# A nanobody against the omega subunit of RNA polymerase

The omega subunit of DNA-directed RNA polymerase from Pseudomonadota posed a familiar chemical problem. Its small surface mixed helices with loops, and charged side chains with nonpolar ones. Any polar group buried by a binder would give up water and need another partner.

Target sequence: MARVTVEDCLDNLENRFELVMVASKRARQLAVGGKDAKVEWENDKPTVVALREISAGLIDRSVLEDAEEF

Starting nanobody, 121 residues: QVQLVESGGGLVQAGGSLRLSCTASGYSLSIFNMAWYRQAPGKERELVAAIGRTGVAVYADSVKGRFTISRDNTKNTVSLQMDSLKPEDTAVYYCNARLFIRGYWRPEEFWGQGTQVTVSS

Modelled complex:
Amino acid sequence: MARVTVEDCLDNLENRFELVMVASKRARQLAVGGKDAKVEWENDKPTVVALREISAGLIDRSVLEDAEEF
Amino acid sequence: QVQLVESGGGLVQAGGSLRLSCTASGYSLSIFNMAWYRQAPGKERELVAAIGRTGVAVYADSVKGRFTISRDNTKNTVSLQMDSLKPEDTAVYYCNARLFIRGYWRPEEFWGQGTQVTVSS
């Protein structure tokens, strides 16, 4: 992930544990949950797209409240 | 209360350029994740570009390569440079700020009143 760092993401979340939870949930939403990405895909995997969304402040811990994905 | 003020909108011919600016009264913009959204008549508001506190910028596909979001913390501004404008870019453009606060479940979110951009053919 050369274009976004863990530190970029942690600026918008409480800690590394939360980052794993939020990024994982968001990546599933993108991959199989039928949610549209808020950013261009740029041939990135869902986890990288999720990290870019988090680092830009578009996705936060509240994603954990979303209904279960398929 | 954070009040966001947009400027730089107006009428321009297709192929032209505009530069939108956003600032906040009484607050440093460096504490916010910033974004520009737009809403055309009869359409839903959509993300145009966003820039995180550390400078990571992202763009909607429809504006990729034509628009550039930037922040200047010394001037306390976030800007959207819009080049190669098309009639379909006509919309009200809104500045958006999101404040992450540790211990809060959701960030606080603030919106400007919007500035009209009209691109004539």

All structures and binding effects here were inferred by computation, and none was observed experimentally. Numbering is sequential along each chain, with no antibody scheme applied. Each design was made from, and compared with, the best one so far, called the baseline. Edits always refer to the nanobody, whose binding loops are CDR1, CDR2 and CDR3.

## R106Y

The starting nanobody had no reliable pose, so its residues had no assignable contacts. After R106Y replaced a CDR3 cation with an aromatic ring, it was predicted to hold the target more loosely. The pose remained unresolved, and the edit was dropped.

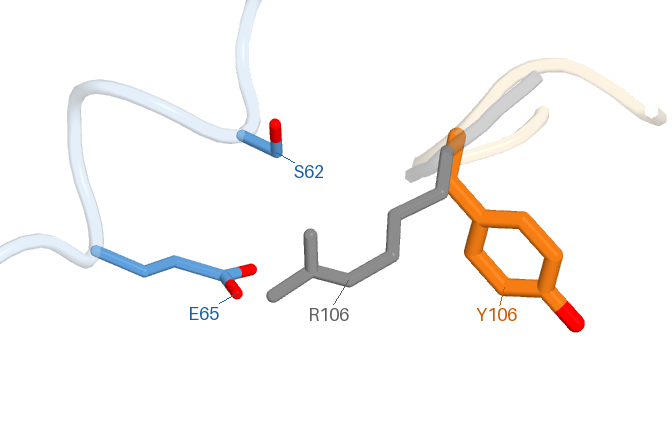
R106Y near target S62 and E65, with the old side chain gray, the new orange and target residues blue. The close-ups each come from a single predicted structure, whose polar contacts are dashed; the text goes by what most predictions agree on, which may be fewer bonds.

## W105V and R106Y

This design paired the same tyrosine with a smaller neighbor in CDR3. In the predictions it looked like a wash, and the baseline stood. Valine may have offset the tyrosine's cost, though no dependable pose showed how.

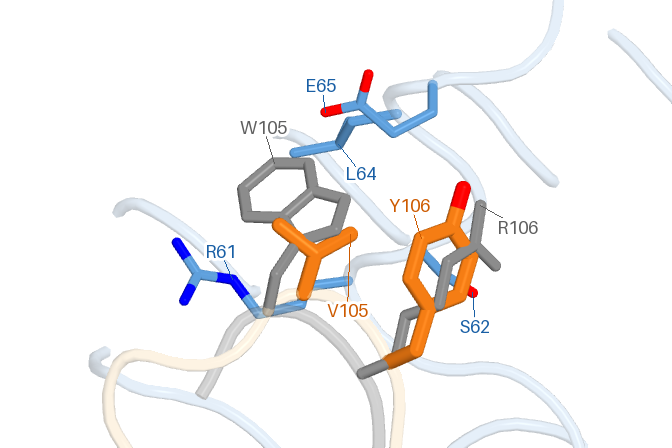
W105V and R106Y near target R61, S62, L64 and E65.

## R53N and V58L

These CDR2 edits removed a charge and lengthened a nonpolar side chain. Together they were predicted to weaken binding and were discarded. No trustworthy contacts emerged to explain why.

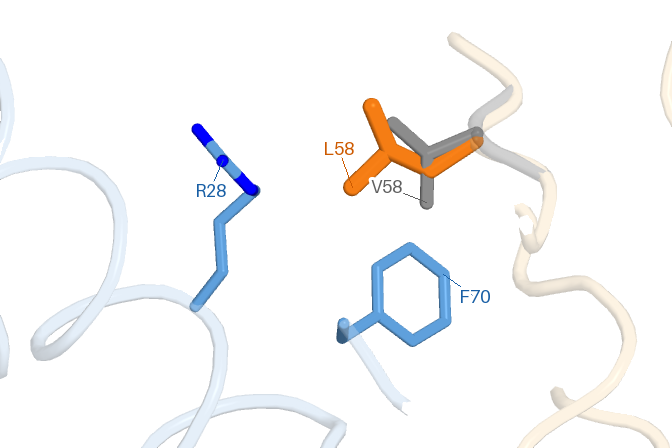
V58L near target R28 and F70, with the old binder overlaid on the new pose.

## R102Y

After another CDR3 arginine became tyrosine, the modelled grip was looser than the baseline's. The placement stayed uncertain, and R102 was retained.

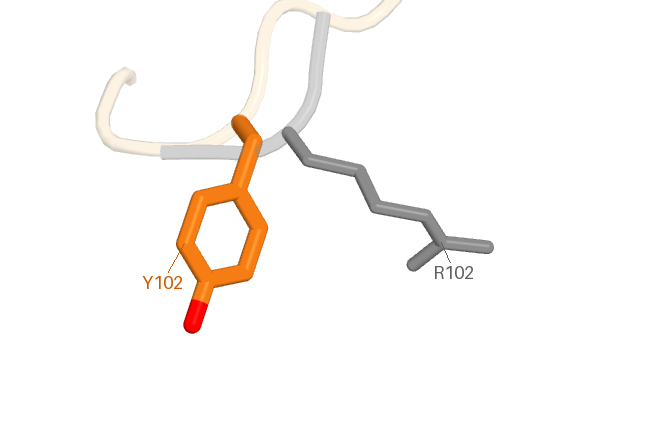
R102Y, with the old binder overlaid on the new pose and no target residue close enough to draw.

## Y59D and R98L

An acid entered CDR2 while CDR3 lost an arginine. The pair looked like a step backward in predicted binding and was dropped. Both edits made the nanobody more negative, perhaps unhelpful against an acid-rich target, but no firm pose supported that inference.

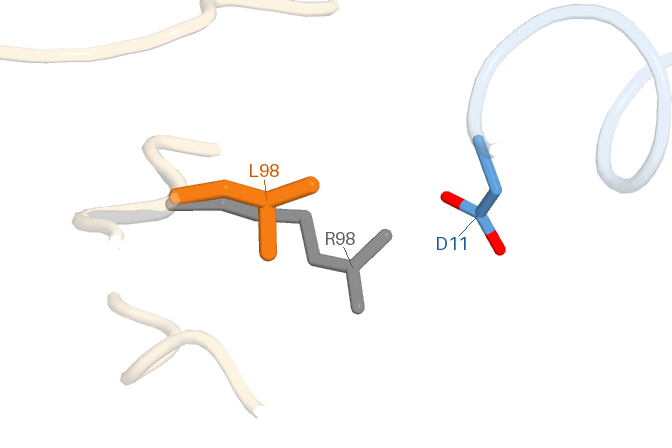
R98L near target D11, with the old binder overlaid on the new pose.

## R53H

Replacing this CDR2 arginine with a shorter, mostly neutral histidine was predicted to weaken binding. R53 stayed, although the contacts remained unknown.

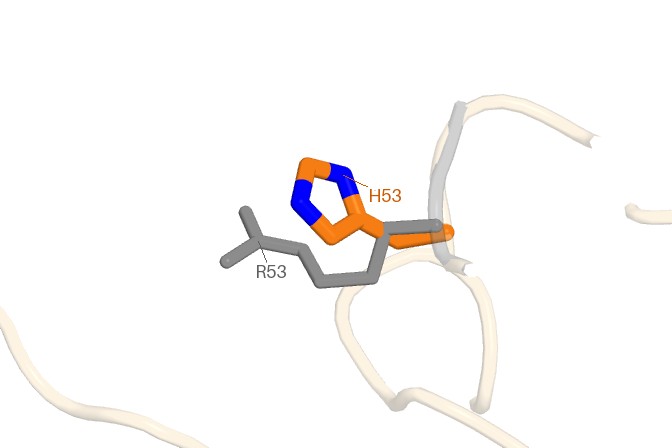
R53H, with the old binder overlaid on the new pose and no target residue within drawing range.

## Y59Q and W105L

Two aromatics without assignable contacts were replaced, in CDR2 and CDR3. Afterward the nanobody was predicted to hold on far more tightly, and it became the baseline.

A defined pose appeared. Q59 formed a backbone-to-backbone hydrogen bond with target E40, while L105 lay against target R61, S62 and E65. Leucine may have fitted their side-chain stems better than tryptophan, but neither edit was tested alone.

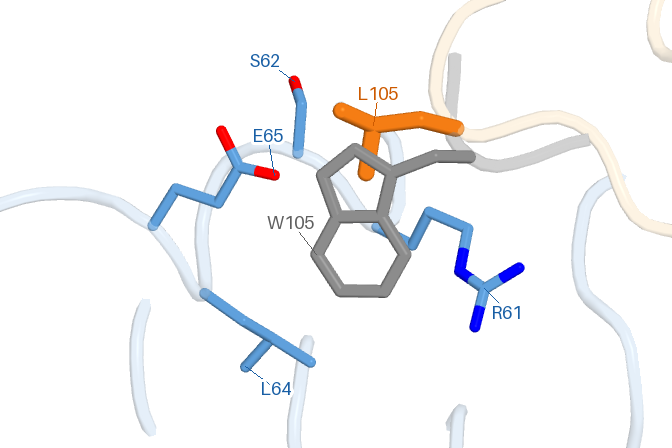
W105L near target R61, S62, L64 and E65.

## Y104R

Y104 in CDR3 only grazed target E14 and R61. Its arginine replacement looked like an improvement in predicted binding and was carried forward. R104 made the same marginal contacts, which did not explain the gain, though longer-range attraction to target acids was plausible.

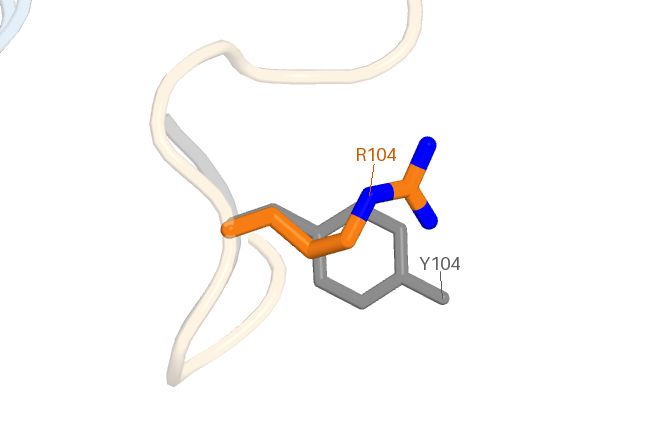
Y104R, with no target residue near enough to draw.

## V56I, A57P, P107L and E109D

In CDR2, V56 rested on target D8 and S55; in CDR3, P107 rested on target D60. A57 and E109 had no persistent partners. The combined edits were predicted to strengthen binding and formed the new baseline.

L107 packed against target G57 and D60 and hydrogen-bonded to D60 through its backbone. Unlike proline, leucine has an amide hydrogen to donate, a possible but unisolated source of the gain. I56 merely brushed target A2, R3 and D8, while P57 and D109 remained unengaged. Target D11 lost its salt bridge with binder R53 and its packing with binder T54.

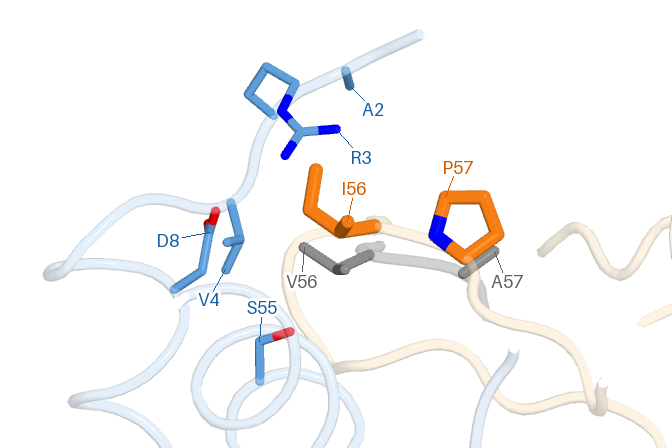
V56I and A57P near target A2, R3, V4, D8 and S55.

## V58W and R102N

V58 nestled against target V39, R52 and A56. R102 packed on target E14, formed a salt bridge with it and hydrogen-bonded to its backbone. After both edits, the predicted hold was far looser, and the baseline stood. The pose became unreliable, possibly through crowding by tryptophan, loss of the salt bridge, or both.

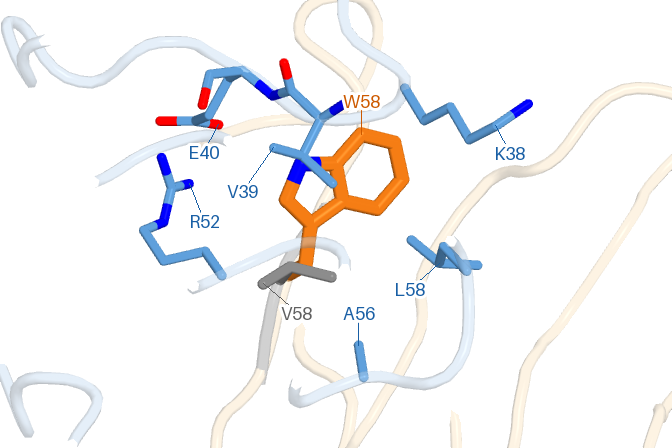
V58W overlaid on the earlier pose, near target K38, V39, E40, R52, A56 and L58.

## F100L and R104L

In CDR3, F100 covered target N12, L13 and E14, while R104 skimmed target E14 and R61. The double leucine design looked like a large step backward in the predictions and was set aside. No clear pose survived. Losing the ring or the charge could each have contributed.

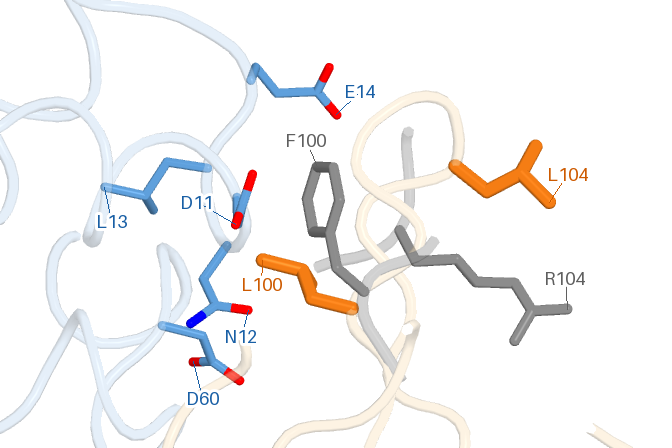
F100L and R104L overlaid on the earlier pose, near target D11 through E14 and D60.

## N33T, V58A, R98K and L105N

N33 in CDR1 hydrogen-bonded to target N12 and touched A56 and G57, and R98 bonded to the target's G57 backbone. V58 packed on target V39, R52 and A56, and L105 on target S62 and E65. The edits were predicted to weaken binding sharply and were rejected. The pose was lost, perhaps because shorter side chains no longer reached their partners, though no single edit could be blamed.

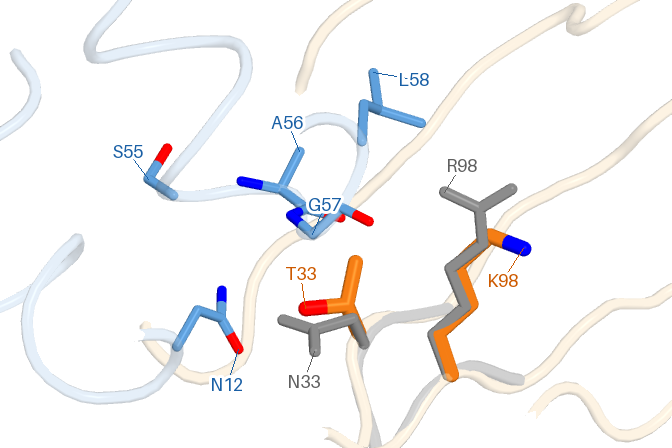
N33T and R98K overlaid on the earlier pose, near target N12 and S55 through L58.

## I51K, G52P, R102Q and R106S

In CDR2, I51 lightly touched target A56, and G52 grazed target S55 and A56. R102 gripped target E14, while R106 packed on and hydrogen-bonded to target S62. After these edits, the modelled hold was much looser, and none was kept. The placement became uncertain; lost arginine contacts and a proline-distorted loop were both possible causes.

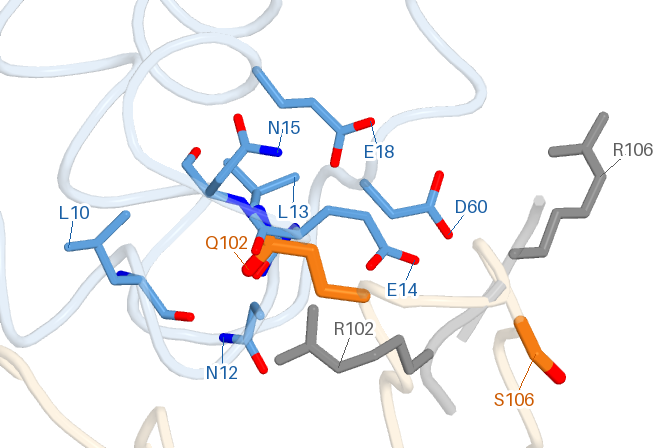
R106S and R102Q overlaid on the earlier pose, near target L10, N12 through N15, E18 and D60.

## F100K and L107Y

F100 lay across target N12 through E14, and L107 against target G57 and D60. This design looked like a major step backward in predicted binding and was discarded. It had no settled pose. Lysine may have replaced the flat ring poorly, or tyrosine may have been too bulky.

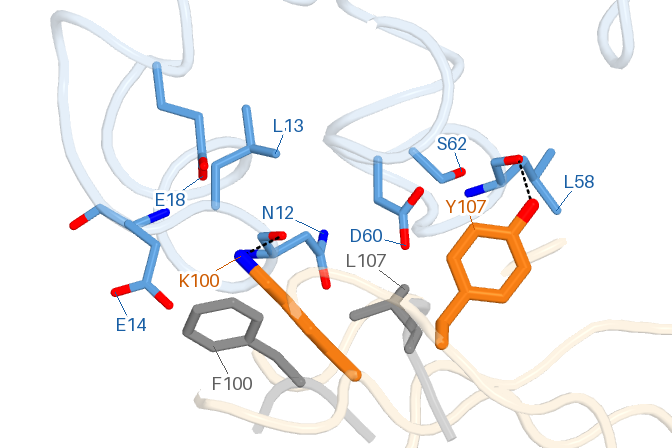
F100K and L107Y near target N12 through E14, E18, L58, D60 and S62.

## L29I and T54R

L29 in CDR1 had no lasting contact, while T54 in CDR2 packed on and hydrogen-bonded to target D8. The pair was predicted to strengthen binding and became the baseline.

R54 packed along target E7 and D8, bonded to the E7 backbone and formed a salt bridge with D11. Binder R53 regained its bridge to target D11, which binder F100 now also touched. I29 remained unengaged. Arginine meeting an acidic helix offered the likeliest explanation, although T54R was not tested alone.

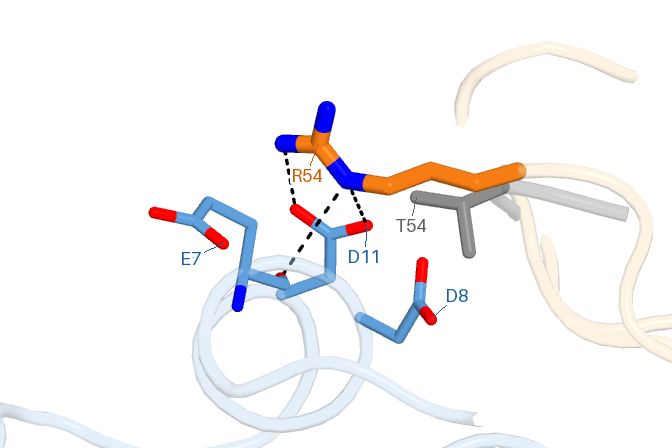
T54R near target E7, D8 and D11.

## Q59L and L107T

Q59 paired backbones with target E40, and L107 packed on target G57 and D60, with a backbone bond to D60. After both edits, the nanobody was predicted to hold on far more loosely, so the baseline stood.

L59 preserved the backbone pairing. T107 hydrogen-bonded to target D60 but lacked leucine's packing and backbone bond. Binder R102 lost its salt bridge, and R106 its hydrogen bond. Gains elsewhere, including a bridge from binder R54 to target D8, apparently did not compensate. The pattern suggested a disturbed CDR3 without clearing Q59L.

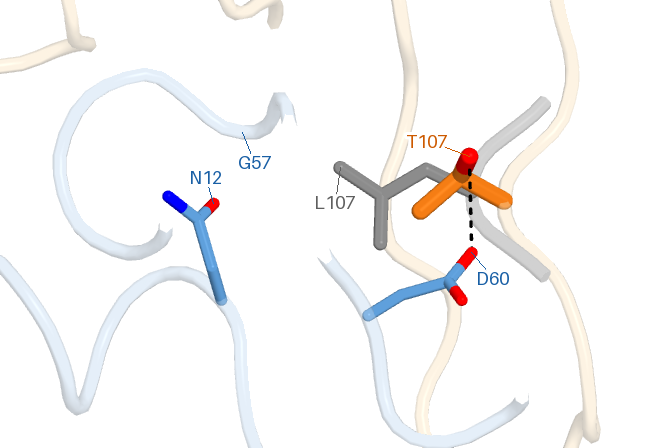
L107T near target N12, G57 and D60.

## R106D

R106 lay against target S62 and hydrogen-bonded to it. Reversing its charge looked like a large step backward in predicted binding, and arginine stayed.

D106 found no stable partner. Binder L105 left target S62 and E65, and binder R102 lost its salt bridge, despite new contacts to target L10 and D11. Repulsion from target D60 and E65 may have compounded the loss of arginine.

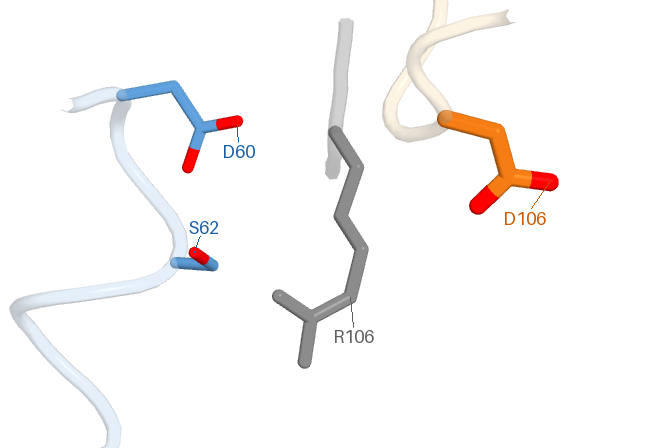
R106D near target D60 and S62.

## F100L

F100 now spanned target D11 through E14. Leucine alone was predicted to weaken binding greatly and was not adopted. The pose became unreliable, as in every design that replaced F100, suggesting that this stretch needed the ring's broad face.

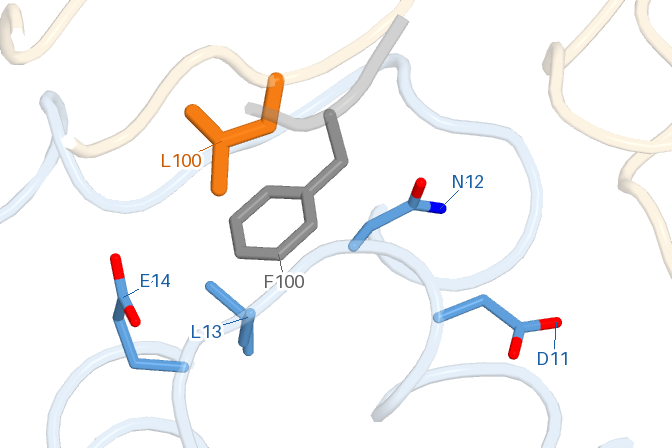
F100L overlaid on the earlier pose, near target D11 through E14.

## R102K

R102 engaged both the side chain and backbone of target E14. After this charge-preserving edit, the predicted hold was looser, and arginine was retained.

K102 bonded to the backbones of target L10, L13 and E14 but made no salt bridge. Binder R54 gained packing on target D11, while binder R53 and F100 lost their contacts there and L105 left target S62. Arginine's forked, planar tip probably served backbone and carboxylate together better than lysine could.

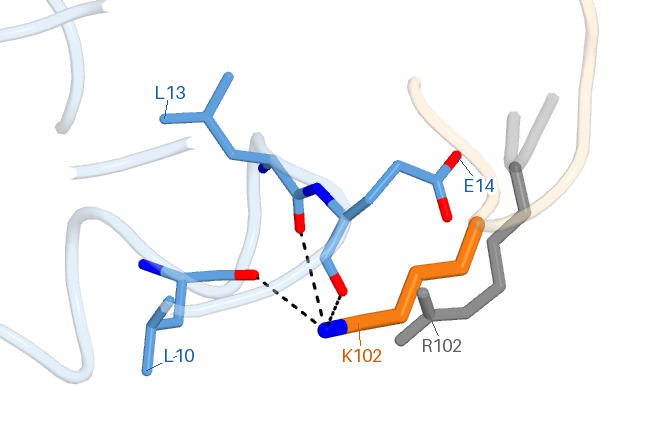
R102K near target L10, L13 and E14.

## What the predictions favored

The best design was the one completed by L29I and T54R, which also carried V56I, A57P, Y59Q, Y104R, W105L, P107L and E109D. It had a well-defined modelled interface and was predicted to bind far better than the start.

Final sequence: QVQLVESGGGLVQAGGSLRLSCTASGYSISIFNMAWYRQAPGKERELVAAIGRRGIPVQADSVKGRFTISRDNTKNTVSLQMDSLKPEDTAVYYCNARLFIRGRLRLEDFWGQGTQVTVSS

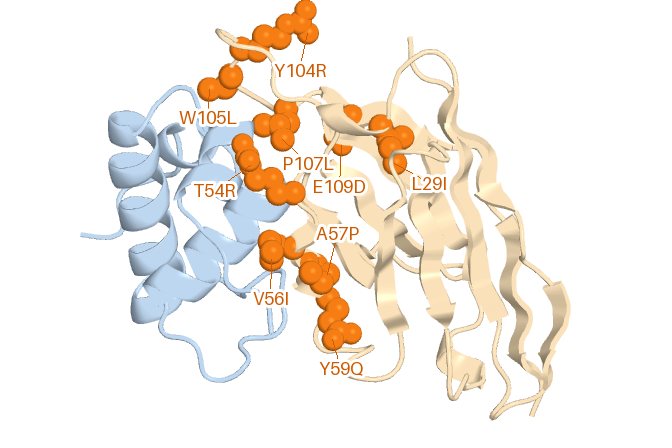
The final complex, with the target pale blue, the binder pale orange and changed side chains as orange spheres.

The predictions favored arginines at binder positions 53 and 54 facing target D11, at 102 facing E14 and at 106 facing S62. Arginine also helped at 104, with little direct contact. Phenylalanine at 100 covered target D11 through E14.

Less directly supported were modest nonpolar side chains: V58 against target V39 and R52, L105 against S62 and E65, and L107 against G57 and D60. Binder L47 and A50 met target L58. Hydrogen bonds from binder N33, R98 and the Q59 backbone reached target N12, G57 and E40, respectively.

The clearest things to avoid were shrinking F100, placing an acid at 106 and replacing R102, even with lysine. In these models, positive charge suited the target best when the side chain also had the shape and reach to meet its partner.